Antibody edits against a Methanoregula DUF2769 protein

The target is a DUF2769 domain-containing protein from Methanoregula, or possibly one domain of it: MMKPDTTKVEDSDANVQTCMKYCGSCPSYRQNALSRYEPGWLFCSRGTSAAPRMKEAGCFCPACELFARHSLVIGHFCERH

The starting binder is an antibody Fv: VH: QVQLVQSGAEVKKPGSSVKVSCKASGGTLSDDFVSWVRQAPGQGLEWMGWILPIGGITNYAQKFQGRVIITADESSNTAYMELNSLKSEDTAVYYCAKIPTGYSRRNDNNLTGVLDIWGQGTMVTVSS VL: DIVLTQTPLSLPVSLGDQASISCRSSQSVPKFYGYPYLHWYLQKPGQSPKLLIYKVSNRYSGVPDRFSGSGSGTDFTLKISRVEAEDLGVYFCSQTRSGFIVTFGAGTKLELK

Modelled complex:
């Protein structure tokens, strides 16, 4: 599986707010309690979660404004690859 | 398996509004996107927008921005599409369809981003 | 925006013929999770569209193996090895891009000669 490119999205407060809108409801985020780990948000800029043994569920990244704006092509940024 | 059942046909006058419902049975809408697509008589398919019910997030096609309002009611497991300021060219069959999100990225054959289950369609006729 | 151009718009056939439908994209079709999200739907007369092929070449559940999809970049093809009466209708190619924005081709009507 190709690794996601995390260099295209700026680590800014505005981008965190956008991410929280989508990731807060995301099945993979909720089911793995990603709020307990670092980074807490904006995985498409900050890299994967430190959460152990993540289970894949649903991914909302392809629907996210940041995904479209920055022409991202691979979701599941929170998950290890 | 989830089924999508839409409200019945409507006849409307120009300048009025229509609100079409799309109720899921056999499953919940909450974690899946609900998309709306229309088809004018004898014409092709035209995507209008979607809603993610769990978060209330919407995305509208540019053509319909400002005229379409897509909503969802999780308690009734129903999505709605409202189209305002109707014109004769809005005469069409309106479909709801699901975009699934619960598939593993390890499965190369996942259906994320496709319209896998469609409602039966709702004919809306706009005539004076 | 991505424009999908289908050819032909009408495809008259006899039962048992091989059929081939083209879908050309104005830009390379975006990939999600490393795969192009180019799909095919069939709308039989009086029915809702139904998913036929997703991600270029994957048959949806219940779709017979006489249907195959191929292509990459901007050029995609749906083939039916032996047309049956139940295959008649309008075929739409579709692509999903970032933001789950969906576009459709104009359709190809598969009909008897």
């Amino acid at each position: 599986m190709m690794k996601p490119d995390t260099t295209k999205v700026e680590d800014s407060d505005a981008n965190v707010q956008t991410c929280m809108k989508y990731c807060g409801s995301c099945p993979s985020y909720r089911q793995n309690a990603l709020s307990r780990y670092e980074p807490g948000w904006l995985f498409c800029s900050r890299g994967t979660s430190a959460a152990p043994r993540m289970k894949e569920a649903g991914c909302f990244c392809p629907a996210c404004e940041l995904f479209a704006r920055h022409s991202l092509v691979i979701g599941h940024f929170c998950e290890r690859h | 398996q989830v089924q999508l059942v839409q409200s019945g046909a409507e006849v409307k006058k120009p300048g009025s509004s229509v609100k079409v419902s799309c109720k899921a049975s056999g499953g919940t809408l909450s974690d899946d996107f609900v998309s709306w697509v229309r088809q004018a008589p004898g014409q092709g398919l035209e995507w209008m927008g979607w809603i993610l019910p769990i978060g209330g997030i919407t995305n509208y096609a540019q053509k319909f921005q400002g005229r379409v309002i897509i909503t969802a009611d999780e308690s009734s497991n129903t999505a709605y599409m409202e189209l305002n300021s109707l014109k004769s060219e809005d005469t069409a069959v309106y479909y709801c369809a699901k975009i699934p999100t619960g598939y593993s990225r390890r499965n190369d054959n996942n259906l994320t981003g496709v319209l896998d289950i469609w409602g039966q369609g709702t004919m809306v006729t706009v005539s004076s | 925006d991505i424009v999908l151009t289908q050819t032909p718009l009408s495809l008259p056939v006899s039962l048992g013929d091989q059929a081939s439908i083209s879908c050309r994209s104005s830009q390379s079709v975006p990939k999600f999770y490393g795969y192009p999200y180019l799909h095919w739907y069939l709308q039989k007369p009086g029915q809702s569209p139904k998913l036929l092929i997703y991600k270029v070449s994957n048959r949806y559940s219940g779709v017979p193996d006489r249907f195959s999809g191929s292509g990459s970049g901007t050029d995609f093809t749906l083939k039916i090895s032996r047309v049956e009466a139940e295959d008649l209708g309008v075929y739409f190619c579709s692509q999903t891009r970032s933001g789950f924005i969906v576009t459709f081709g104009a359709g190809t009507k598969l009909e008897l000669k």

HC and LC mark the binder's heavy and light chains, each numbered sequentially rather than by an antibody scheme. The structures and effects on binding are a prediction model's guesses, presumably sensible but never measured.

The site centers on a hydrophobic stretch of the target: Phe60, Pro62 and Ala63. HC Phe33, Trp50, Leu52 and Thr101 gather around Phe60 and Ala63, while LC Phe32, Tyr33 and Phe100 meet Pro62. Farther out, HC Asp31 forms a salt bridge with target Arg30, and HC Arg105 and Arg106 pair with target Glu56. Each trial edits the baseline, the best design so far.

Trial 1. The edit is LC phenylalanine 100 to proline, replacing a CDR-L3 ring that rests on target Pro62 and Ala63. It is disfavored by the calculation. The binder can no longer be placed reliably, perhaps because proline both removes hydrophobic surface and constrains the loop.

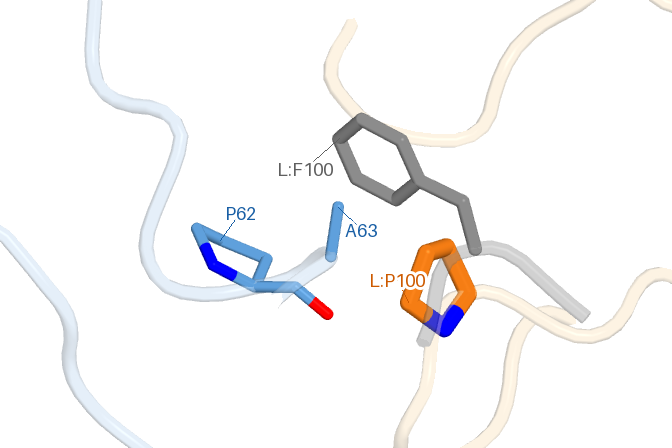
LC phenylalanine 100 (gray) to proline (orange), overlaid on the earlier pose, with target Pro62 and Ala63 in blue. Here and below, any dashes link polar atoms that lie close in one sampled model; the text goes by what most predictions agree on, which may be fewer bonds.

Trial 2. This combines HC leucine 52 to arginine, HC glycine 102 to tyrosine and LC tyrosine 33 to tryptophan. On the target, the leucine contacts Phe60, the glycine grazes Gly58, and the tyrosine meets Pro62 and His76. The variant underperforms in silico, with no dependable binding geometry. A charge beside Phe60 could be costly, but any of these larger residues might crowd the interface.

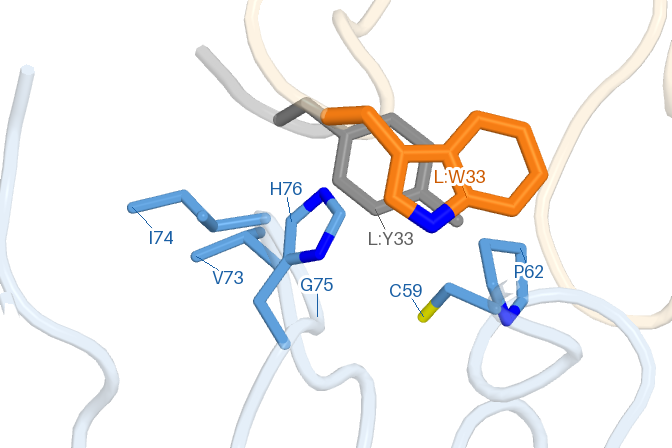
LC tyrosine 33 to tryptophan, with target Pro62 and Val73 through His76.

Trial 3. HC isoleucine 57 to phenylalanine comes with LC glycine 34 to isoleucine. The old isoleucine lies against target Lys21 and Tyr22, and the glycine has no consistent partner. The pair is expected to reduce affinity. The modelled complex is too uncertain to show which edit is responsible.

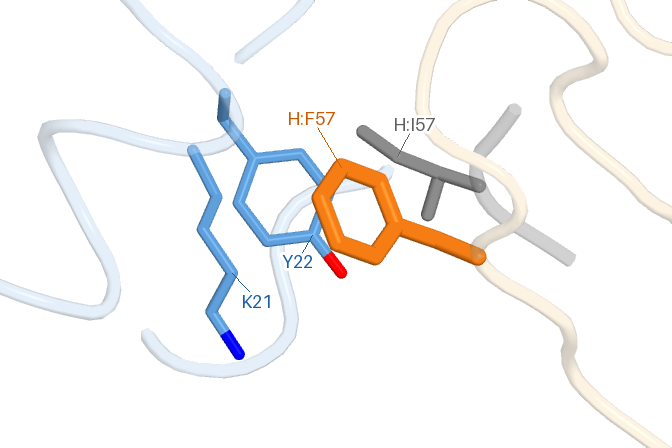
HC isoleucine 57 to phenylalanine, beside target Lys21 and Tyr22.

Trial 4. LC tyrosine 33 to phenylalanine removes the hydroxyl from the ring touching target Pro62 and His76. The calculation is essentially indifferent, and the starting design remains the baseline. Phenylalanine keeps both contacts and reaches target Ile74 and Gly75, while the HC picks up target Arg30, His76 and His81. The hydroxyl seems dispensable in this setting.

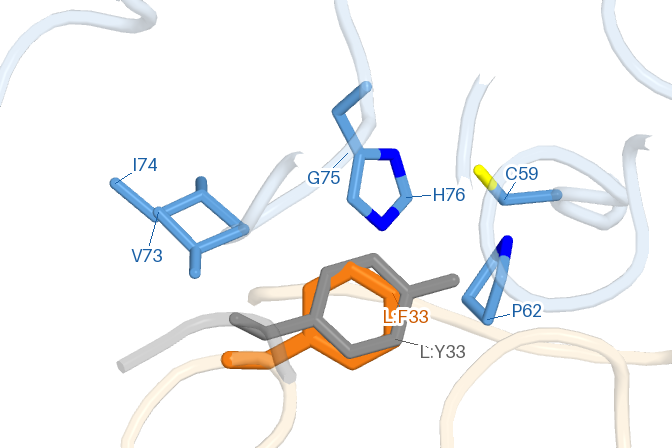
LC tyrosine 33 to phenylalanine, with target Pro62, Ile74, Gly75 and His76.

Trial 5. HC leucine 52 to isoleucine moves a branch point in the CDR-H2 side chain against target Phe60. The edit is computed to be favorable and enters the baseline. The Phe60 contact persists, and new ones appear elsewhere: HC Asp31 with target Pro27, HC Ile54 with target Arg30, and LC Phe32 with target Val73. Branching nearer the backbone may seat the binder better while keeping the position hydrophobic.

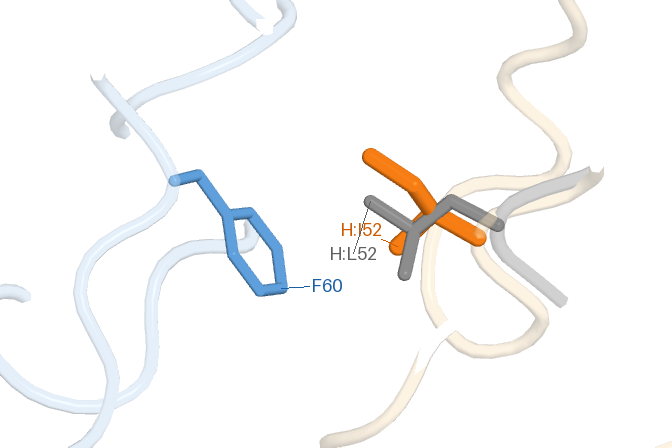
HC leucine 52 to isoleucine, against target Phe60.

Trial 6. The edits are HC aspartate 31 to asparagine and LC tyrosine 33 to valine. The aspartate touches target Pro27 and pairs with Arg30. In this baseline, the tyrosine lies along target Pro62 and Ile74 through His76, hydrogen bonding to His76 and the backbones of Val73 and Gly75. Predicted binding is about level, so neither edit is kept. The salt bridge goes and valine retains only Pro62, but HC Tyr103 now engages target Pro62 and the Ile74 backbone, which may compensate.

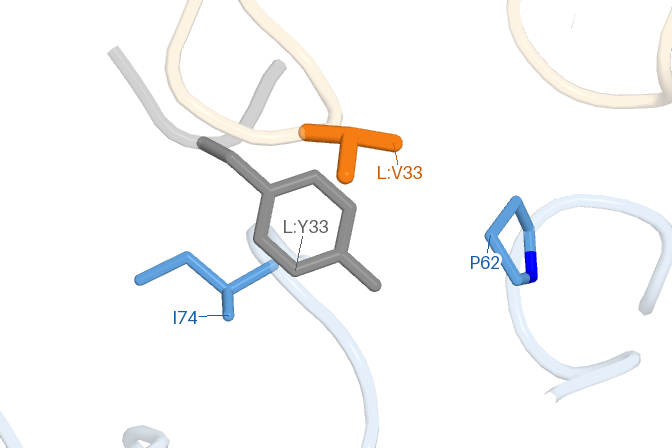
LC tyrosine 33 to valine near target Pro62 and Ile74, with the old binder overlaid on the new pose.

Trial 7. HC phenylalanine 33 to proline and HC isoleucine 52 to leucine accompany LC glycine 99 to arginine. Both HC residues contact target Phe60, the phenylalanine also covers Ala63, and the glycine makes a backbone hydrogen bond with Pro62. The result is expected to be a much weaker binder, and no trustworthy pose emerges. Losing a central ring while undoing trial 5 is a plausible cause, though the edits are not separated here.

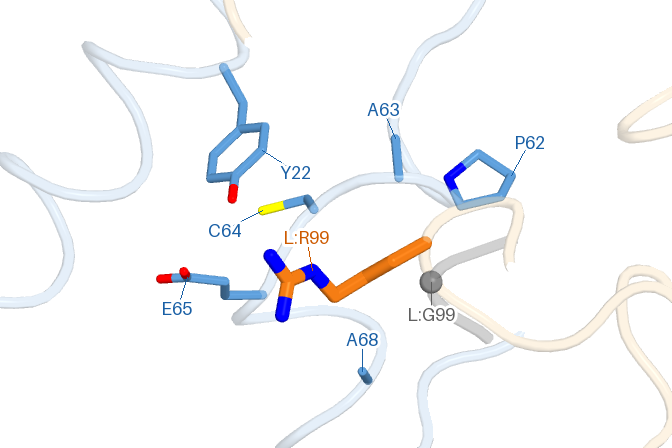
LC glycine 99 to arginine, with target Tyr22, Pro62, Glu65 and Ala68.

Trial 8. LC glycine 99 to arginine now comes with LC serine 98 to alanine. The glycine bonds to the target's Pro62 backbone, and the serine touches Ala68. This pair is favored by the calculation and carried forward. Both contacts survive, and the arginine stretches over target Ala63, Cys64, Glu65 and Ala68. It forms a salt bridge with Glu65 and hydrogen bonds to Tyr22 and the Ala63 backbone. A long aliphatic stem with a charged tip seems well matched to this surface, although the alanine may contribute. The HC edits now look the likelier problem in trial 7.

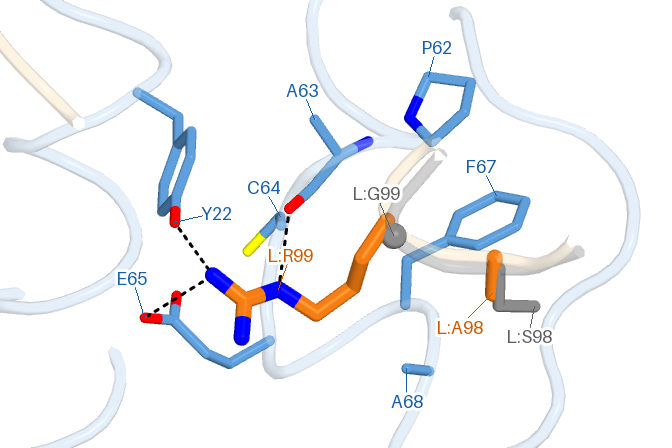
LC glycine 99 to arginine and serine 98 to alanine, with target Tyr22, Ala63, Glu65 and Ala68.

Trial 9. The edits are HC threonine 101 to isoleucine, LC tyrosine 33 to threonine and LC phenylalanine 100 to isoleucine. The old residues contact target Phe60, the Val73 to His76 loop, and Pro62 with Ala63, respectively. Together the edits are computed to be unfavorable. Both isoleucines keep their predecessors' partners, but LC Thr33 makes no lasting contact and LC Phe32 leaves Val73. Releasing that loop may explain the decline.

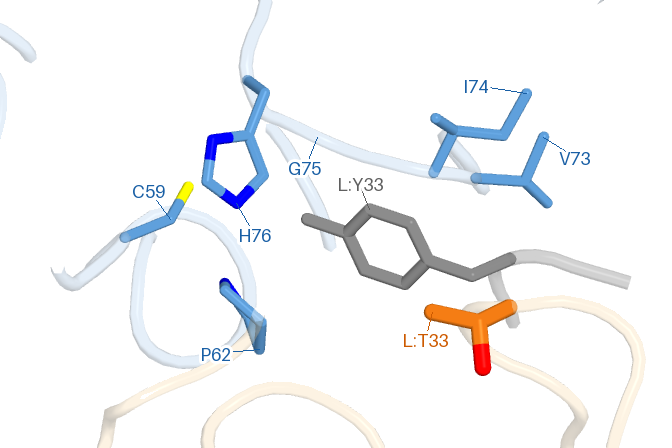
LC tyrosine 33 to threonine, with target Pro62 and Val73 through His76.

Trial 10. HC glycine 55 to aspartate is paired with LC phenylalanine 32 to tyrosine. The glycine skims target Ser25, and the ring contacts target Phe67 and Val73. The design underperforms in silico. Aspartate gains a hydrogen bond to Ser25, but the new tyrosine holds only Phe67, and LC Tyr33 loses its packing against target Gly75 and its bond to His76. Those losses, or the loss of glycine's flexibility, may outweigh the new bond.

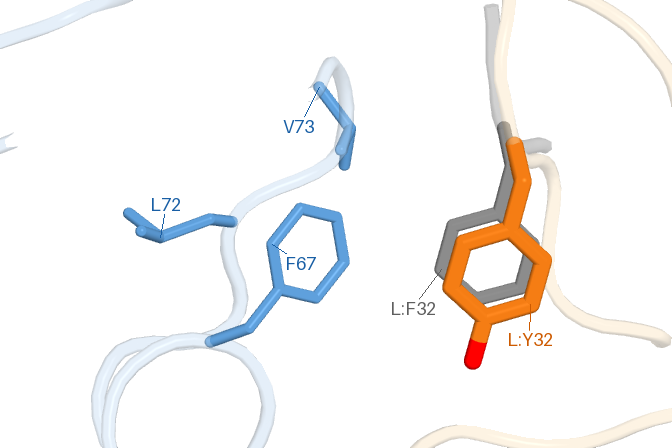
LC phenylalanine 32 to tyrosine, near target Phe67, Leu72 and Val73.

Trial 11. HC serine 30 to asparagine changes a CDR-H1 residue with no regular target contact. The edit is expected to enhance affinity and joins the baseline. Asparagine only brushes target Arg30 and Phe60, so the contacts do not really explain the gain.

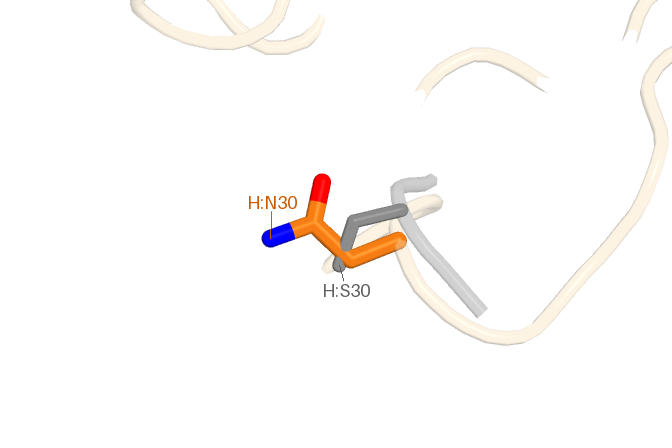
HC serine 30 to asparagine, with no target residue near enough to draw.

Trial 12. Here the HC takes isoleucine 54 to leucine, isoleucine 57 to valine and glycine 102 to arginine. Position 54 contacts target Ser25, Arg30 and Phe60, position 57 meets Lys21 and Tyr22, and the glycine just reaches Gly58. The combination outperforms the baseline in silico and replaces it. Leucine gives up Phe60, valine keeps both partners, and arginine hydrogen bonds to the target's Glu56 backbone. Either that bond or a better CDR-H2 fit could account for the gain.

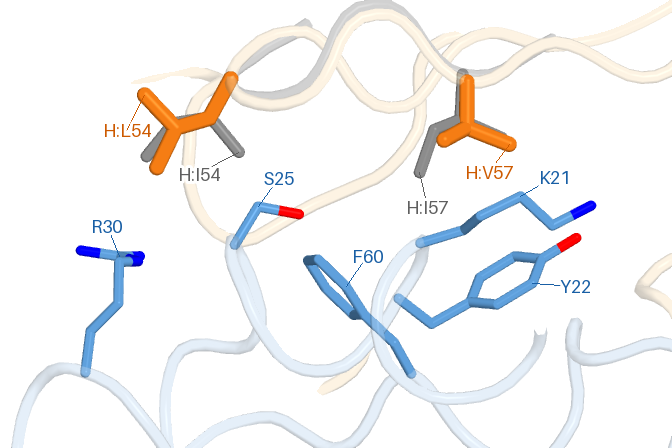
HC isoleucine 54 to leucine and isoleucine 57 to valine, with target Lys21, Tyr22, Ser25, Arg30 and Phe60.

Trial 13. Here the LC takes glycine 34 to valine, arginine 99 to tyrosine and phenylalanine 100 to leucine. The glycine grazes target Met2, the arginine holds its network around target Glu65, and the phenylalanine covers Pro62 and Ala63. The set is strongly disfavored by the calculation. Valine finds no stable partner, and leucine keeps the ring's contacts. Tyrosine touches Glu65 and Ala68 but makes none of arginine's polar bonds, probably a major cost, though the other edits may share the blame.

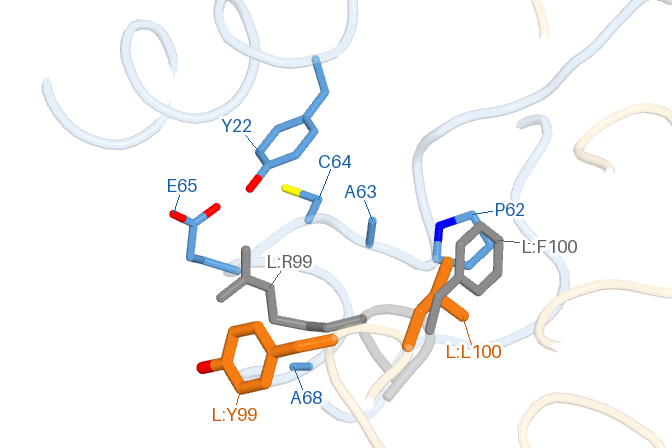
LC arginine 99 to tyrosine and phenylalanine 100 to leucine, with target Tyr22, Pro62, Ala63 and Glu65.

Trial 14. The edits are HC aspartate 31 to asparagine, HC tyrosine 103 to phenylalanine and HC arginine 105 to glycine. On the target, the aspartate meets Pro27 and Arg30, the tyrosine touches His76, and the arginine engages Glu56, Glu79 and the Arg80 backbone. Expected affinity hardly changes, and the baseline stands. The salt bridges at both charged positions disappear, as does HC Arg102's hydrogen bond, while phenylalanine keeps His76 and bonds to Glu56 through its backbone. These outlying charge pairs may add little, perhaps because water competes for them.

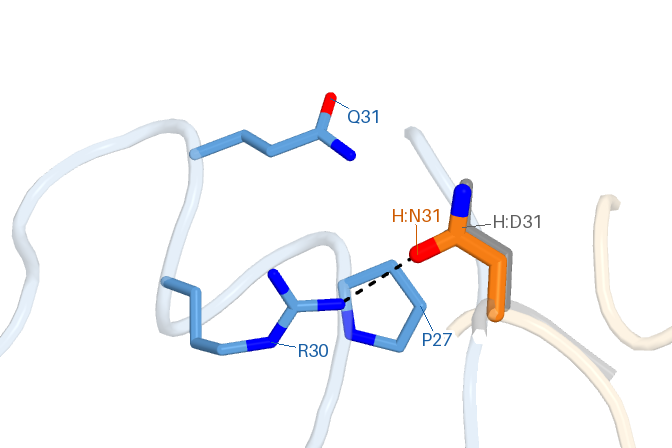
HC aspartate 31 to asparagine, with target Pro27, Arg30 and Gln31.

Trial 15. HC glycine 55 to glutamate adds a side chain where there was only a glancing contact with target Ser25. This is computed to be unfavorable. Glutamate lies against target Lys21 and Ser25, but HC Arg102, HC Arg105 and LC Tyr33 each lose a hydrogen bond. Taken with trial 10, this suggests that an acidic side chain here disturbs how the binder sits.

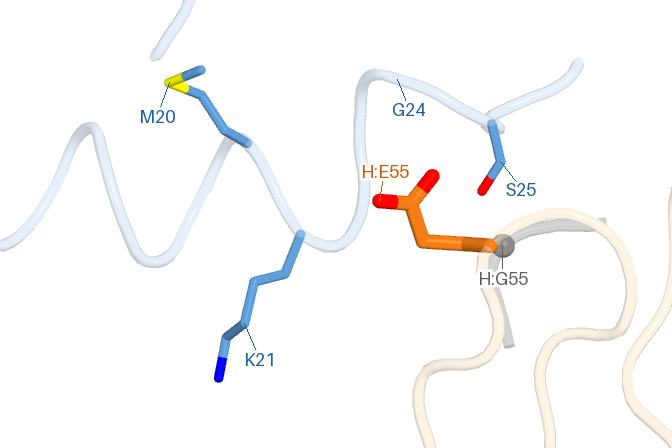
HC glycine 55 to glutamate, near target Lys21 and Ser25.

Trial 16. HC leucine 54 to phenylalanine comes with LC tyrosine 33 to tryptophan. The leucine touches target Ser25 and Arg30, and the tyrosine holds the target's Val73 to His76 loop. The variant is expected to be a weaker binder. Phenylalanine keeps both partners and adds a backbone bond to Ser25, whereas tryptophan meets only Pro62 and Ile74, without tyrosine's hydrogen bonds. The indole may be too bulky, consistent with trial 2, although neither trial isolates it.

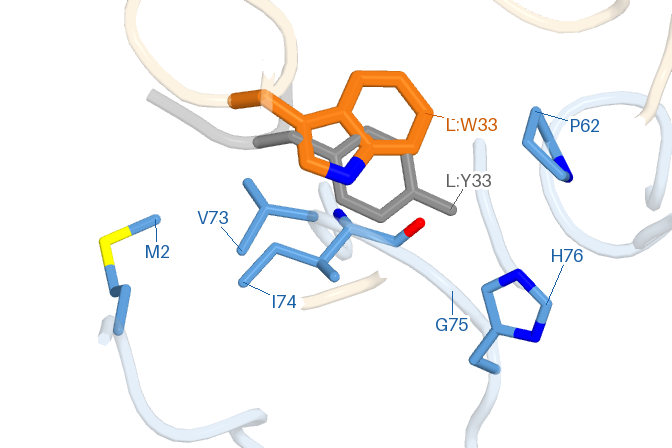
LC tyrosine 33 to tryptophan, with target Met2, Pro62 and Val73 through His76.

Trial 17. This combines HC glycine 55 to histidine, HC arginine 105 to tyrosine and LC phenylalanine 100 to aspartate. The glycine sits by target Ser25, the arginine reaches Glu56, Glu79 and Arg80, and the phenylalanine covers Pro62 and Ala63. The edits are expected to reduce affinity sharply, and the binder's placement becomes uncertain. A carboxylate against the hydrophobic center is a likely culprit, but its share is unknown.

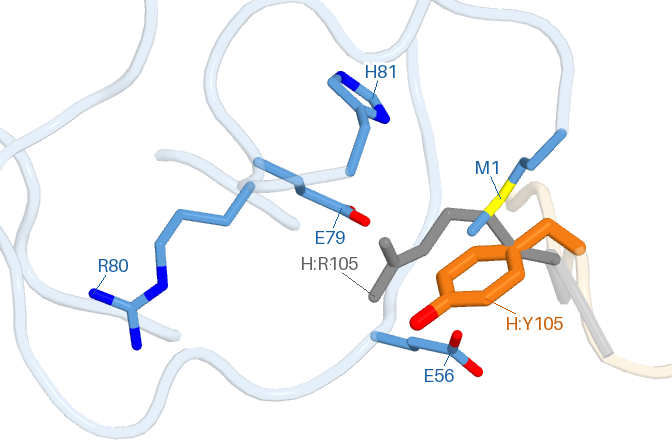
HC arginine 105 to tyrosine, overlaid on the earlier pose, with target Glu56, Glu79 and Arg80.

Trial 18. LC phenylalanine 100 to arginine replaces the ring over target Pro62 and Ala63. It underperforms badly in silico. Arginine still touches both, but LC Phe32 loses target Val73, and LC Tyr33 loses its bonds to Gly75 and His76. A flexible, charged residue probably suits this nonpolar spot poorly and unsettles CDR-L1 as well.

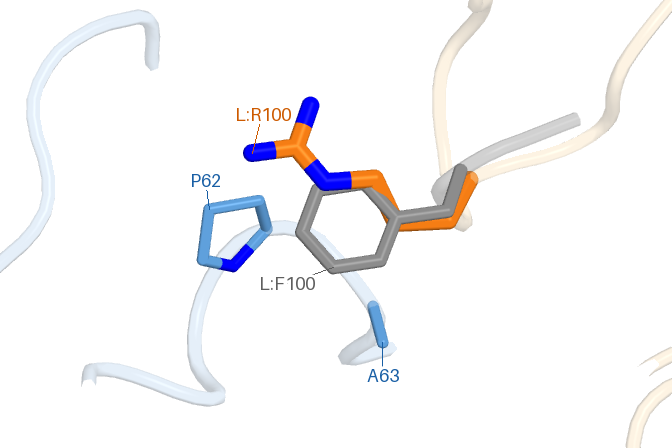
LC phenylalanine 100 to arginine, against target Pro62 and Ala63.

The best design overall is the one from trial 12: VH: QVQLVQSGAEVKKPGSSVKVSCKASGGTLNDDFVSWVRQAPGQGLEWMGWIIPLGGVTNYAQKFQGRVIITADESSNTAYMELNSLKSEDTAVYYCAKIPTRYSRRNDNNLTGVLDIWGQGTMVTVSS VL: DIVLTQTPLSLPVSLGDQASISCRSSQSVPKFYGYPYLHWYLQKPGQSPKLLIYKVSNRYSGVPDRFSGSGSGTDFTLKISRVEAEDLGVYFCSQTRARFIVTFGAGTKLELK

It carries HC Asn30, Ile52, Leu54, Val57 and Arg102, with LC Ala98 and Arg99. The calculation favors it greatly over the start and models its interface with confidence.

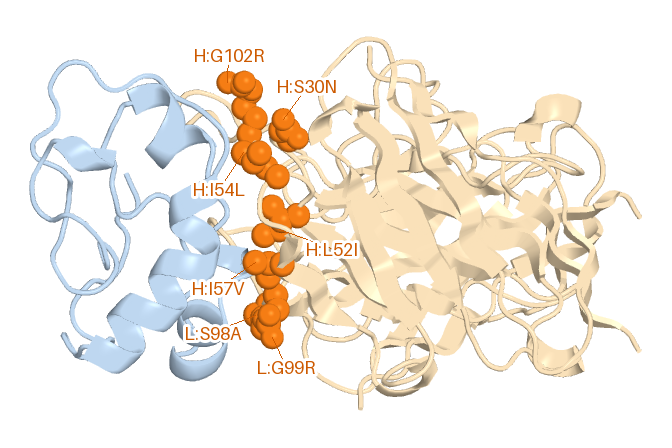
The final complex, with the target pale blue, the binder pale orange and side chains changed from the start as orange spheres.

The predictions favor a hydrophobic cover over target Phe60, Pro62 and Ala63, supplied by HC Phe33, HC Trp50, a beta-branched isoleucine at HC 52, and LC Phe100. Every design replacing that last ring fares worse, even when its contacts survive. Next to it, they favor arginine at LC 99, reaching target Glu65 and Tyr22, alongside alanine at LC 98. The target's Val73 to His76 loop is well served by LC Phe32 and Tyr33, though position 33 tolerates phenylalanine and, in one combination, valine.

Around the edge, the predictions prefer asparagine at HC 30, and aliphatic residues at HC 54 and 57 together with arginine at HC 102. The salt bridges from HC 31 and 105 appear negotiable. They argue against proline or charge at LC 100 and acidic side chains at HC 55 and, less directly, against tryptophan or threonine at LC 33 and proline or charge in the cover over target Phe60.